# Binder substitutions against a ribosomal protein acetyltransferase

The target is ribosomal protein S18-alanine N-acetyltransferase from Erysipelotrichaceae.

Target sequence: MIREMKESDLAAVARLEKECFTSCWSEEQYRAELSENAFSHLYVLVEGEELIGYLVYWITFETAQLCKLAVAPAHRRKGHATALMEQMMHAAGQAQCEFITLEVRVSNRSAIALYERFGFTRAGLRKGYYQDNGEDAYVYACAIGGSIQ

Starting minibinder: MDKEELLRIIEALKNSKEISERYREFAEMLYRMVKRFDTDSIVNPAWNQAGQVALKDPKVYEMYLEWLRQ

Predicted starting complex, target first:
């Protein structure tokens, strides 16, 4: 079940983030995002009482930006990342965004494949974008053409 | 990517006469978030959004492009 993130989720989100990423937002960063960033939209994926994924994106006027998308390693390859992407694509369409952008490690082939399935195309390259190892990021973008429902 | 340079670009957006007040208000919020947190993850979303707003101001956009080429 995908639902809005709430403050009580933050400890679990921060723990999962350490399992999924090497460059992590802190619990304090998530709290600030939740309470102080009016442009941020935060969701969790819950199975039973277990938090198994999350999604953070910004909608800023005519554009959207994917910030975080994670699924717990034990719960991958079950359509969860697709469901989180569908949530974001729908919300951006309802907000009448012109396009969505994101950054992704050039080595992250599974994420790239996922984004390409959603119609994202390579729009740029950020050299040395990831400070942990100096890895480049691709910039991907997707034009939004959905109707408002 | 240099946080201080990103903050300089966002500050230029905060003061730009080429963008509307709603974009300057967004830049103000972005500045506070970037300055408060010293992590690559919060800085990364700010890059993309700073670039999108900078497109509205050619002088600031040139600063952004030079920053990307580092």
């Amino acid at each position: 079940m995908i639902r809005e993130m709430k403050e009580s989720d933050l400890a679990a989100v921060a723990r999962l983030e350490k399992e999924c990423f090497t460059s992590c937002w802190s619990e304090e960063q998530y709290r600030a995002e939740l309470s102080e960033n009016a442009f941020s939209h935060l969701y969790v994926l819950v199975e039973g009482e277990e938090l198994i994924g999350y999604l953070v994106y910004w909608i800023t006027f005519e554009t959207a930006q994917l910030c975080k998308l994670a699924v717990a390693p034990a719960h991958r390859r079950k359509g969860h990342a697709t469901a989180l992407m569908e949530q974001m694509m729908h919300a951006a369409g309802q907000a009448q965004c012109e396009f969505i952008t994101l950054e992704v490690r050039v080595s992250n082939r599974s994420a790239i494949a996922l984004y390409e399935r959603f119609g994202f195309t390579r729009a740029g390259l950020r050299k040395g974008y990831y400070q942990d190892n100096g890895e480049d990021a691709y910039v991907y973008a997707c034009a939004i053409g959905g109707s408002i429902q | 990517m240099d946080k201080e340079e990103l903050l300089r670009i966002i500050e230029a957006l905060k003061n730009s006469k080429e963008i509307s007040e709603r974009y300057r208000e967004f830049a103000e919020m972005l500045y506070r978030m970037v300055k408060r947190f010293d992590t690559d993850s919060i800085v990364n979303p700010a890059w993309n959004q700073a670039g999108q707003v900078a497109l509205k101001d050619p002088k600031v956009y040139e600063m952004y492009l030079e920053w990307l080429r580092q």

Every structure and binding change here is computed, not measured.

## Y23N+F37M+Q49R

Q: Is Y23N+F37M+Q49R predicted to bind better than the template (the best design so far, initially the starting minibinder)?

A: No, worse. In the template, binder Y23 contacts target F61 and E62, binder F37 rests on target E28, Q29 and A32, and binder Q49 meets target W58 and T60. The variant has no reliable pose, so its contacts cannot explain the loss.

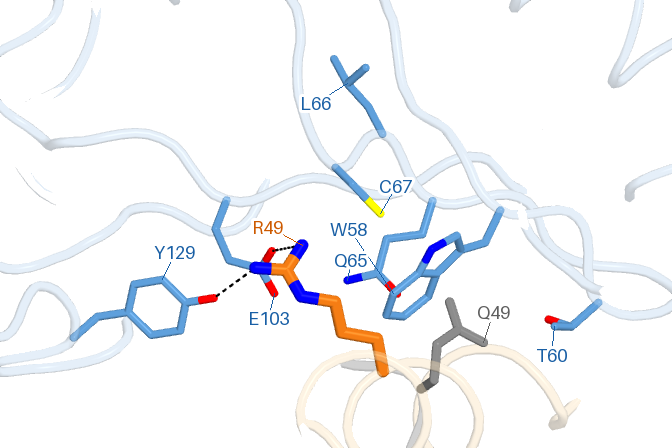
Binder Q49R near target W58, T60 and Q65, with the old side chain gray, the new one orange and target residues blue. The close-ups each come from a single predicted structure, whose polar contacts are dashed; a bond that most other predictions lack is treated as absent in the text.

## M29L+D40I+L68Y

Q: Does M29L+D40I+L68Y clear the bar of predicted binding at least as good as the template's?

A: Yes, it matches it. Binder L29, hydrophobic like methionine, still lies against target N37 and F39. Binder I40 keeps target Q131, while binder Y68 only grazes target R126, where leucine packed.

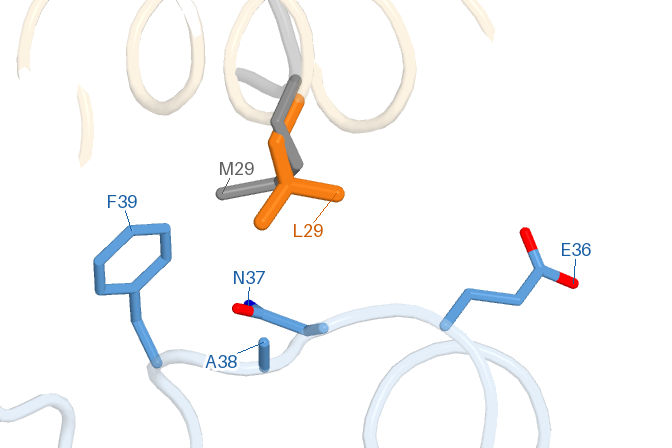
Binder M29L near target N37 and F39.

## R22Q+D40E+Y64M

Q: Is R22Q+D40E+Y64M expected to strengthen, weaken or preserve binding?

A: It preserves it, by this estimate. Binder Q22 still touches target F61. The longer binder E40 adds target Y130 and a hydrogen bond to the target's Q131 backbone. Binder M64 gives up only a marginal contact with target R126.

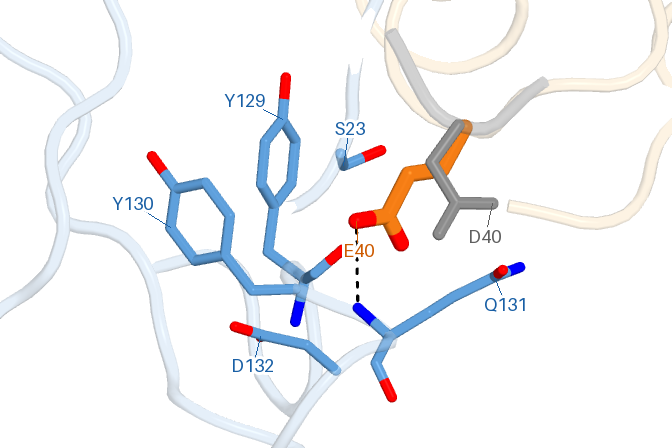
Binder D40E near target Y130 and Q131.

## F26M+R36N+Q49G

Q: Is the prediction for F26M+R36N+Q49G better, worse or a tie?

A: Worse. The variant removes binder F26's ring from target F39, W58, T60 and F61, binder R36's charge from target E28 and E36, and binder Q49's side chain. With no dependable pose, the losses cannot be ranked.

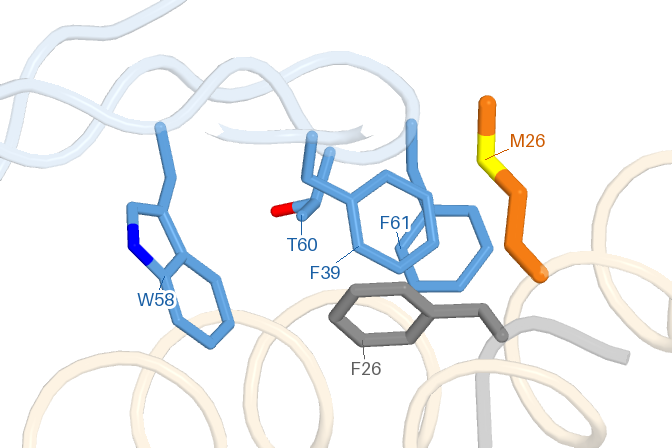
Binder F26M near target F39, W58, T60 and F61.

## F37H+S41I+Q49M

Q: Does F37H+S41I+Q49M compromise predicted binding?

A: Yes, it does. Placement becomes uncertain. Binder S41 sits against target W25, where isoleucine may not fit, but the variant also makes binder position 37 more polar and removes binder Q49's hydrogen-bonding amide.

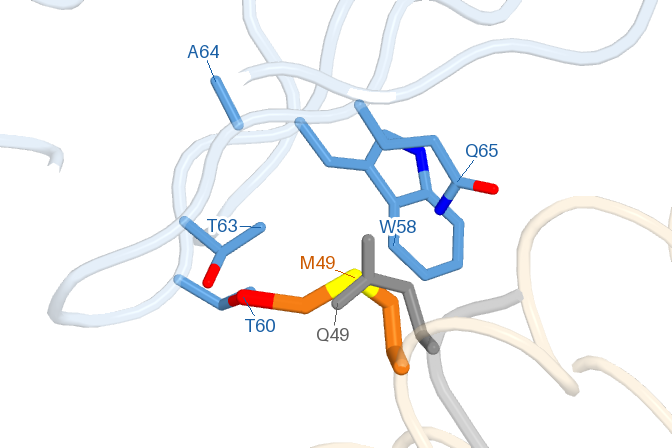
Binder Q49M near target W58, T60 and Q65.

## M33F+P45V+N48Q

Q: Is M33F+P45V+N48Q predicted to be the better binder?

A: No, comparable. Binder F33 spreads from target A32 onto E33, E36 and N37, and binder V45 adds target Q65 to W58 and C67. Binder Q48 keeps hydrogen bonds to target E103 and R126 but loses those to Q65 and T101. Gains and losses may cancel.

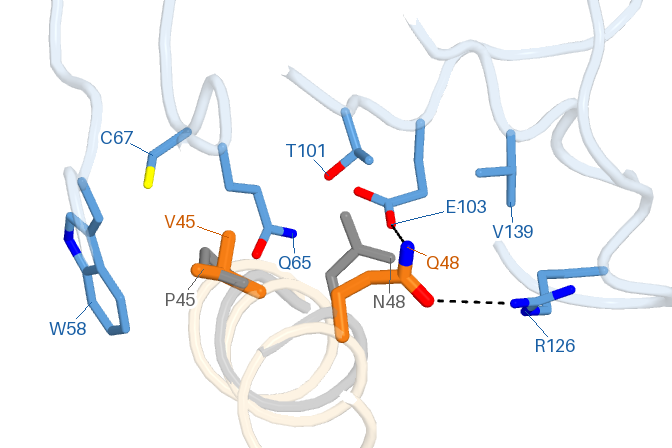
Binder N48Q+P45V near target W58, Q65, E103 and R126.

## D40E+N48H

Q: Is D40E+N48H expected to do at least as well as the template?

A: Yes, it matches it. Binder E40 again bonds to the target's Q131 backbone, but approaches the like charge of target D132. Binder H48 retains only target E103, suggesting that asparagine's wider network is dispensable.

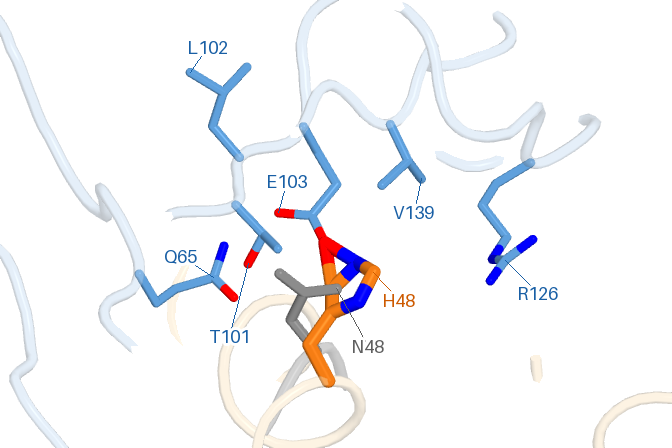
Binder N48H near target Q65, E103 and R126.

## N44S+P45N+Y64A

Q: What is the best estimate of how N44S+P45N+Y64A affects binding?

A: Binding is predicted to be preserved. Binder S44 keeps target Y129 and adds hydrogen bonds to target E103 and R126. Binder N45 trades target C67 for a bond to Q65, and binder A64 loses a faint contact. The extra polar bonds bring no evident gain.

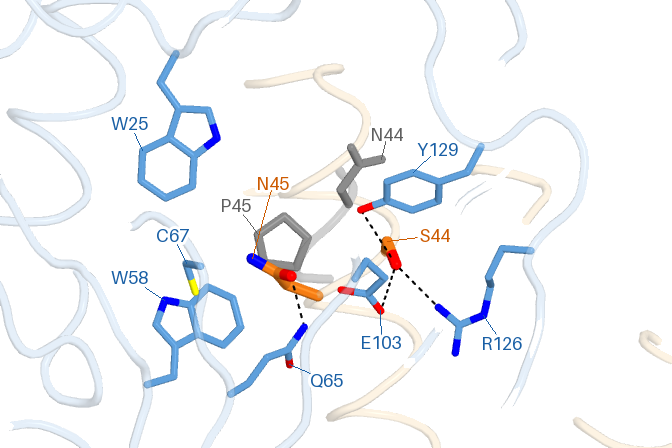
Binder P45N+N44S near target W58, Q65, E103 and Y129.

## R22Y+M29F+N44S

Q: Which tag fits the prediction for R22Y+M29F+N44S: better, worse or tie?

A: Worse. No trustworthy pose emerges. Since N44S was tolerated above, suspicion falls on the new rings, at binder positions that faced target F61 (22) and target N37 and F39 (29).

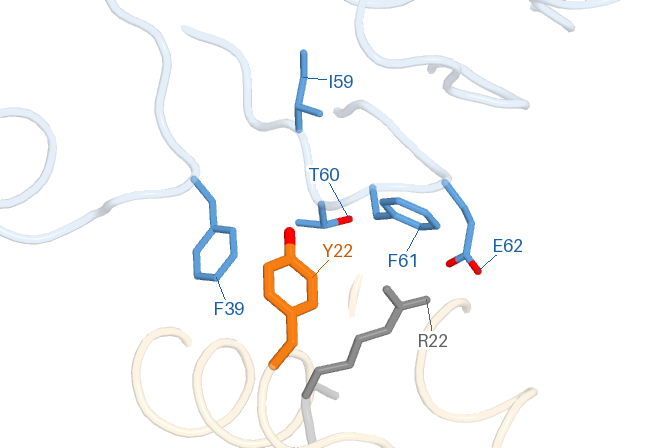
Binder R22Y near target F39 and F61.

## R36H+Q49E

Q: Is R36H+Q49E expected to compromise binding?

A: Yes, and its pose is unresolved. Histidine, shorter and mostly neutral, is a poor stand-in for binder R36's salt bridges to target E28 and E36. Binder E49 would also bring a charge beside target W58. Either could be responsible.

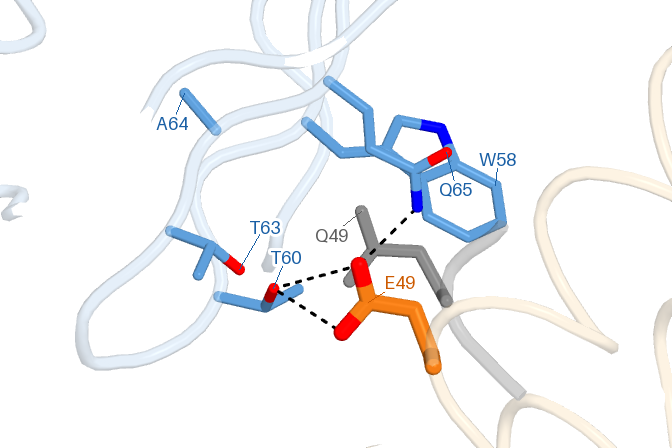
Binder Q49E near target W58, T60 and Q65.

## M29R+S41F

Q: Is M29R+S41F predicted to improve on the template?

A: No, it is worse. The model cannot place it reliably. Charge replaces binder M29's nonpolar contact with target F39, and a ring replaces the small binder S41 beside target W25. Both are plausible causes.

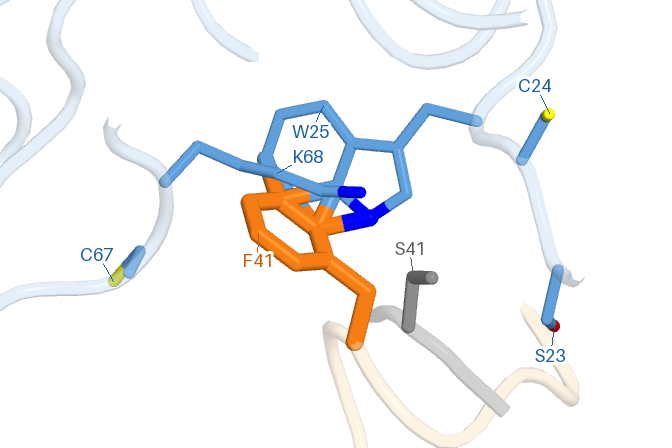
Binder S41F near target S23, C24 and W25.

## Y23R+D40E

Q: Does Y23R+D40E reach the template's predicted binding?

A: Yes, and surpasses it, becoming the new template. Binder R23 stays against target F61 and turns tyrosine's hydrogen bond with target E62 into a salt bridge. Binder E40 engages target S23, Y130 and Q131 and pairs with R105, though D132 remains close. Earlier D40E variants only tied, so arginine or the combination probably matters.

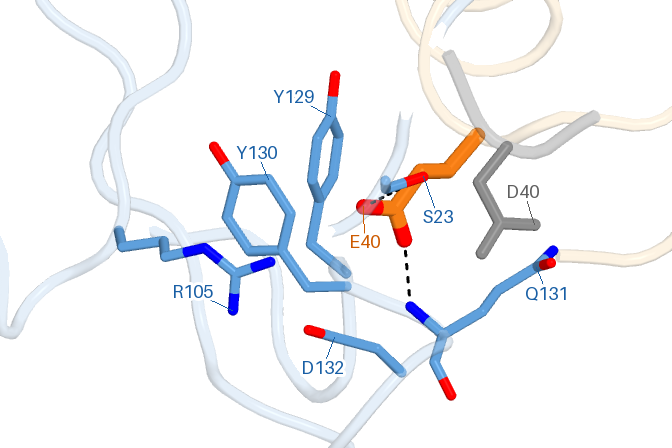
Binder D40E near target S23, R105, Q131 and D132.

## R36D+A46V

Q: Should R36D+A46V strengthen, weaken or preserve predicted binding?

A: It weakens it, by this estimate. Binder D36 loses the salt bridges to target E28 and E36, which share its charge. Binder V46, like alanine, just brushes target W58, making charge reversal the likelier cause.

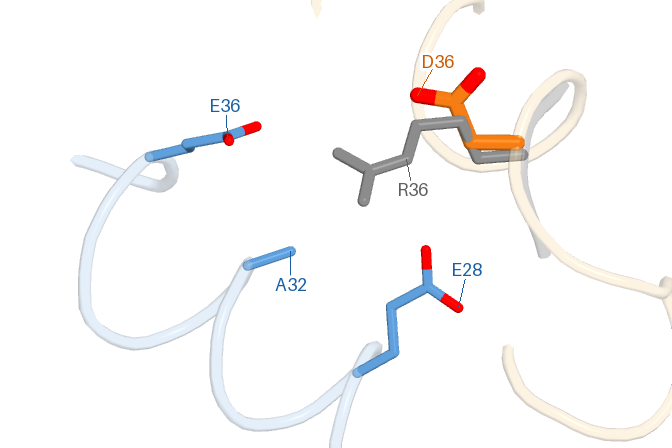
Binder R36D near target E28, A32 and E36.

## F37Y+E40D+Q49G

Q: Is F37Y+E40D+Q49G modelled as better, worse or a tie?

A: A tie, so the template stands. Binder Y37 keeps target Q29 and A32, binder D40 retreats to target Q131, and binder G49 gives up target W58, T60 and T63. The contacts do not explain this tolerance, but binder Q49 appears dispensable here, despite the earlier setbacks involving it.

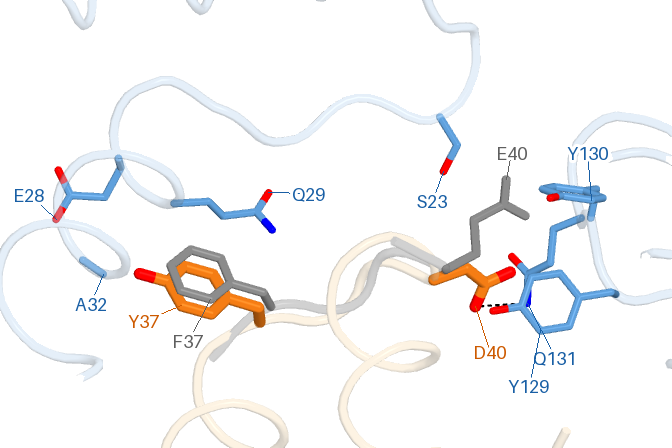
Binder E40D+F37Y near target Q29, A32 and Q131.

## M33Q+R36P+N44R

Q: Does M33Q+R36P+N44R hurt predicted binding?

A: Yes, it compromises it. Binder Q33 swaps nonpolar packing for a hydrogen bond to target E33, and binder R44 bonds to the target's G128 and Y129 backbone. Binder P36 forfeits the salt bridges and may distort its helix, possibly outweighing those new bonds.

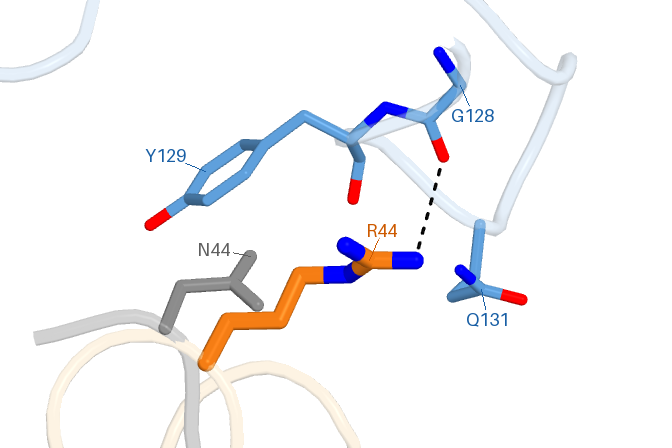
Binder N44R near target G128 and Y129.

## F37M+Q49N+Q52D

Q: Is F37M+Q49N+Q52D predicted to be the better binder?

A: No, far worse. It removes binder F37's ring from target Q29 and A32, shortens binder Q49 beside target W58, and puts a charge at binder position 52 near target T63. Without a credible pose, the cause remains open.

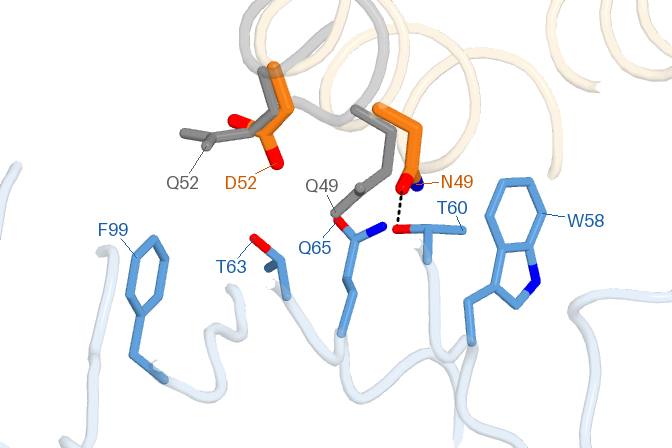
Binder Q49N+Q52D near target W58, T60 and T63.

## I42Y+N44H+P45I

Q: Does I42Y+N44H+P45I at least match the template's predicted binding?

A: Yes, it far surpasses it and becomes the template. Binder I42 touched only target W58, whereas Y42 also packs against target W25 and E33 and hydrogen-bonds to E33. Binder H44 adds a hydrogen bond to target Y129, and binder I45 covers target W58, Q65 and C67, as proline did. Tyrosine's ring and hydroxyl seem well suited to this partly aromatic, partly acidic patch, but no substitution is isolated.

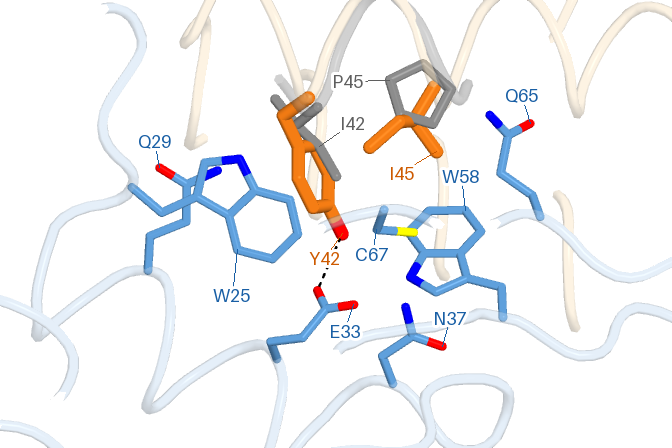
Binder I42Y+P45I near target W25, E33, W58 and C67.

## What the target wants

The best design carries Y23R+D40E+I42Y+N44H+P45I and is predicted to bind far better than the start.

Final sequence: MDKEELLRIIEALKNSKEISERRREFAEMLYRMVKRFDTESYVHIAWNQAGQVALKDPKVYEMYLEWLRQ

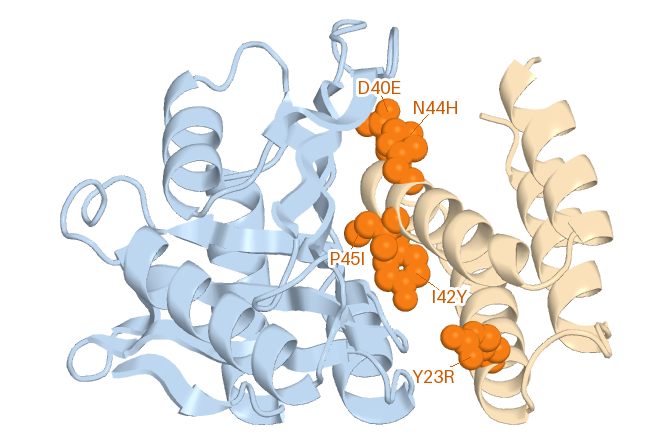
The whole final complex, target pale blue and binder pale orange, with side chains that differ from the start as orange spheres.

The predictions favor hydrophobic cover around target W58, supplied by binder F26, L30, Y42 and I45. They also favor positive charges facing the target's acids: binder R36 at target E28 and E36, and binder R23 and K56 at target E62.

Around this core, they favor phenylalanine or tyrosine at binder position 37, methionine or leucine at 29, and a small serine at 41, beside target S23 and W25. Binder E40, H44 and N48 offer hydrogen bonds to target Q131, Y129 and E103, respectively, though these positions tolerate alternatives.

The changes to avoid are replacing binder R36, enlarging S41, and removing the ring at 26 or the phenyl ring at 37. Each appears only in variants predicted to be worse, but always alongside other substitutions, so these cautions remain inferences.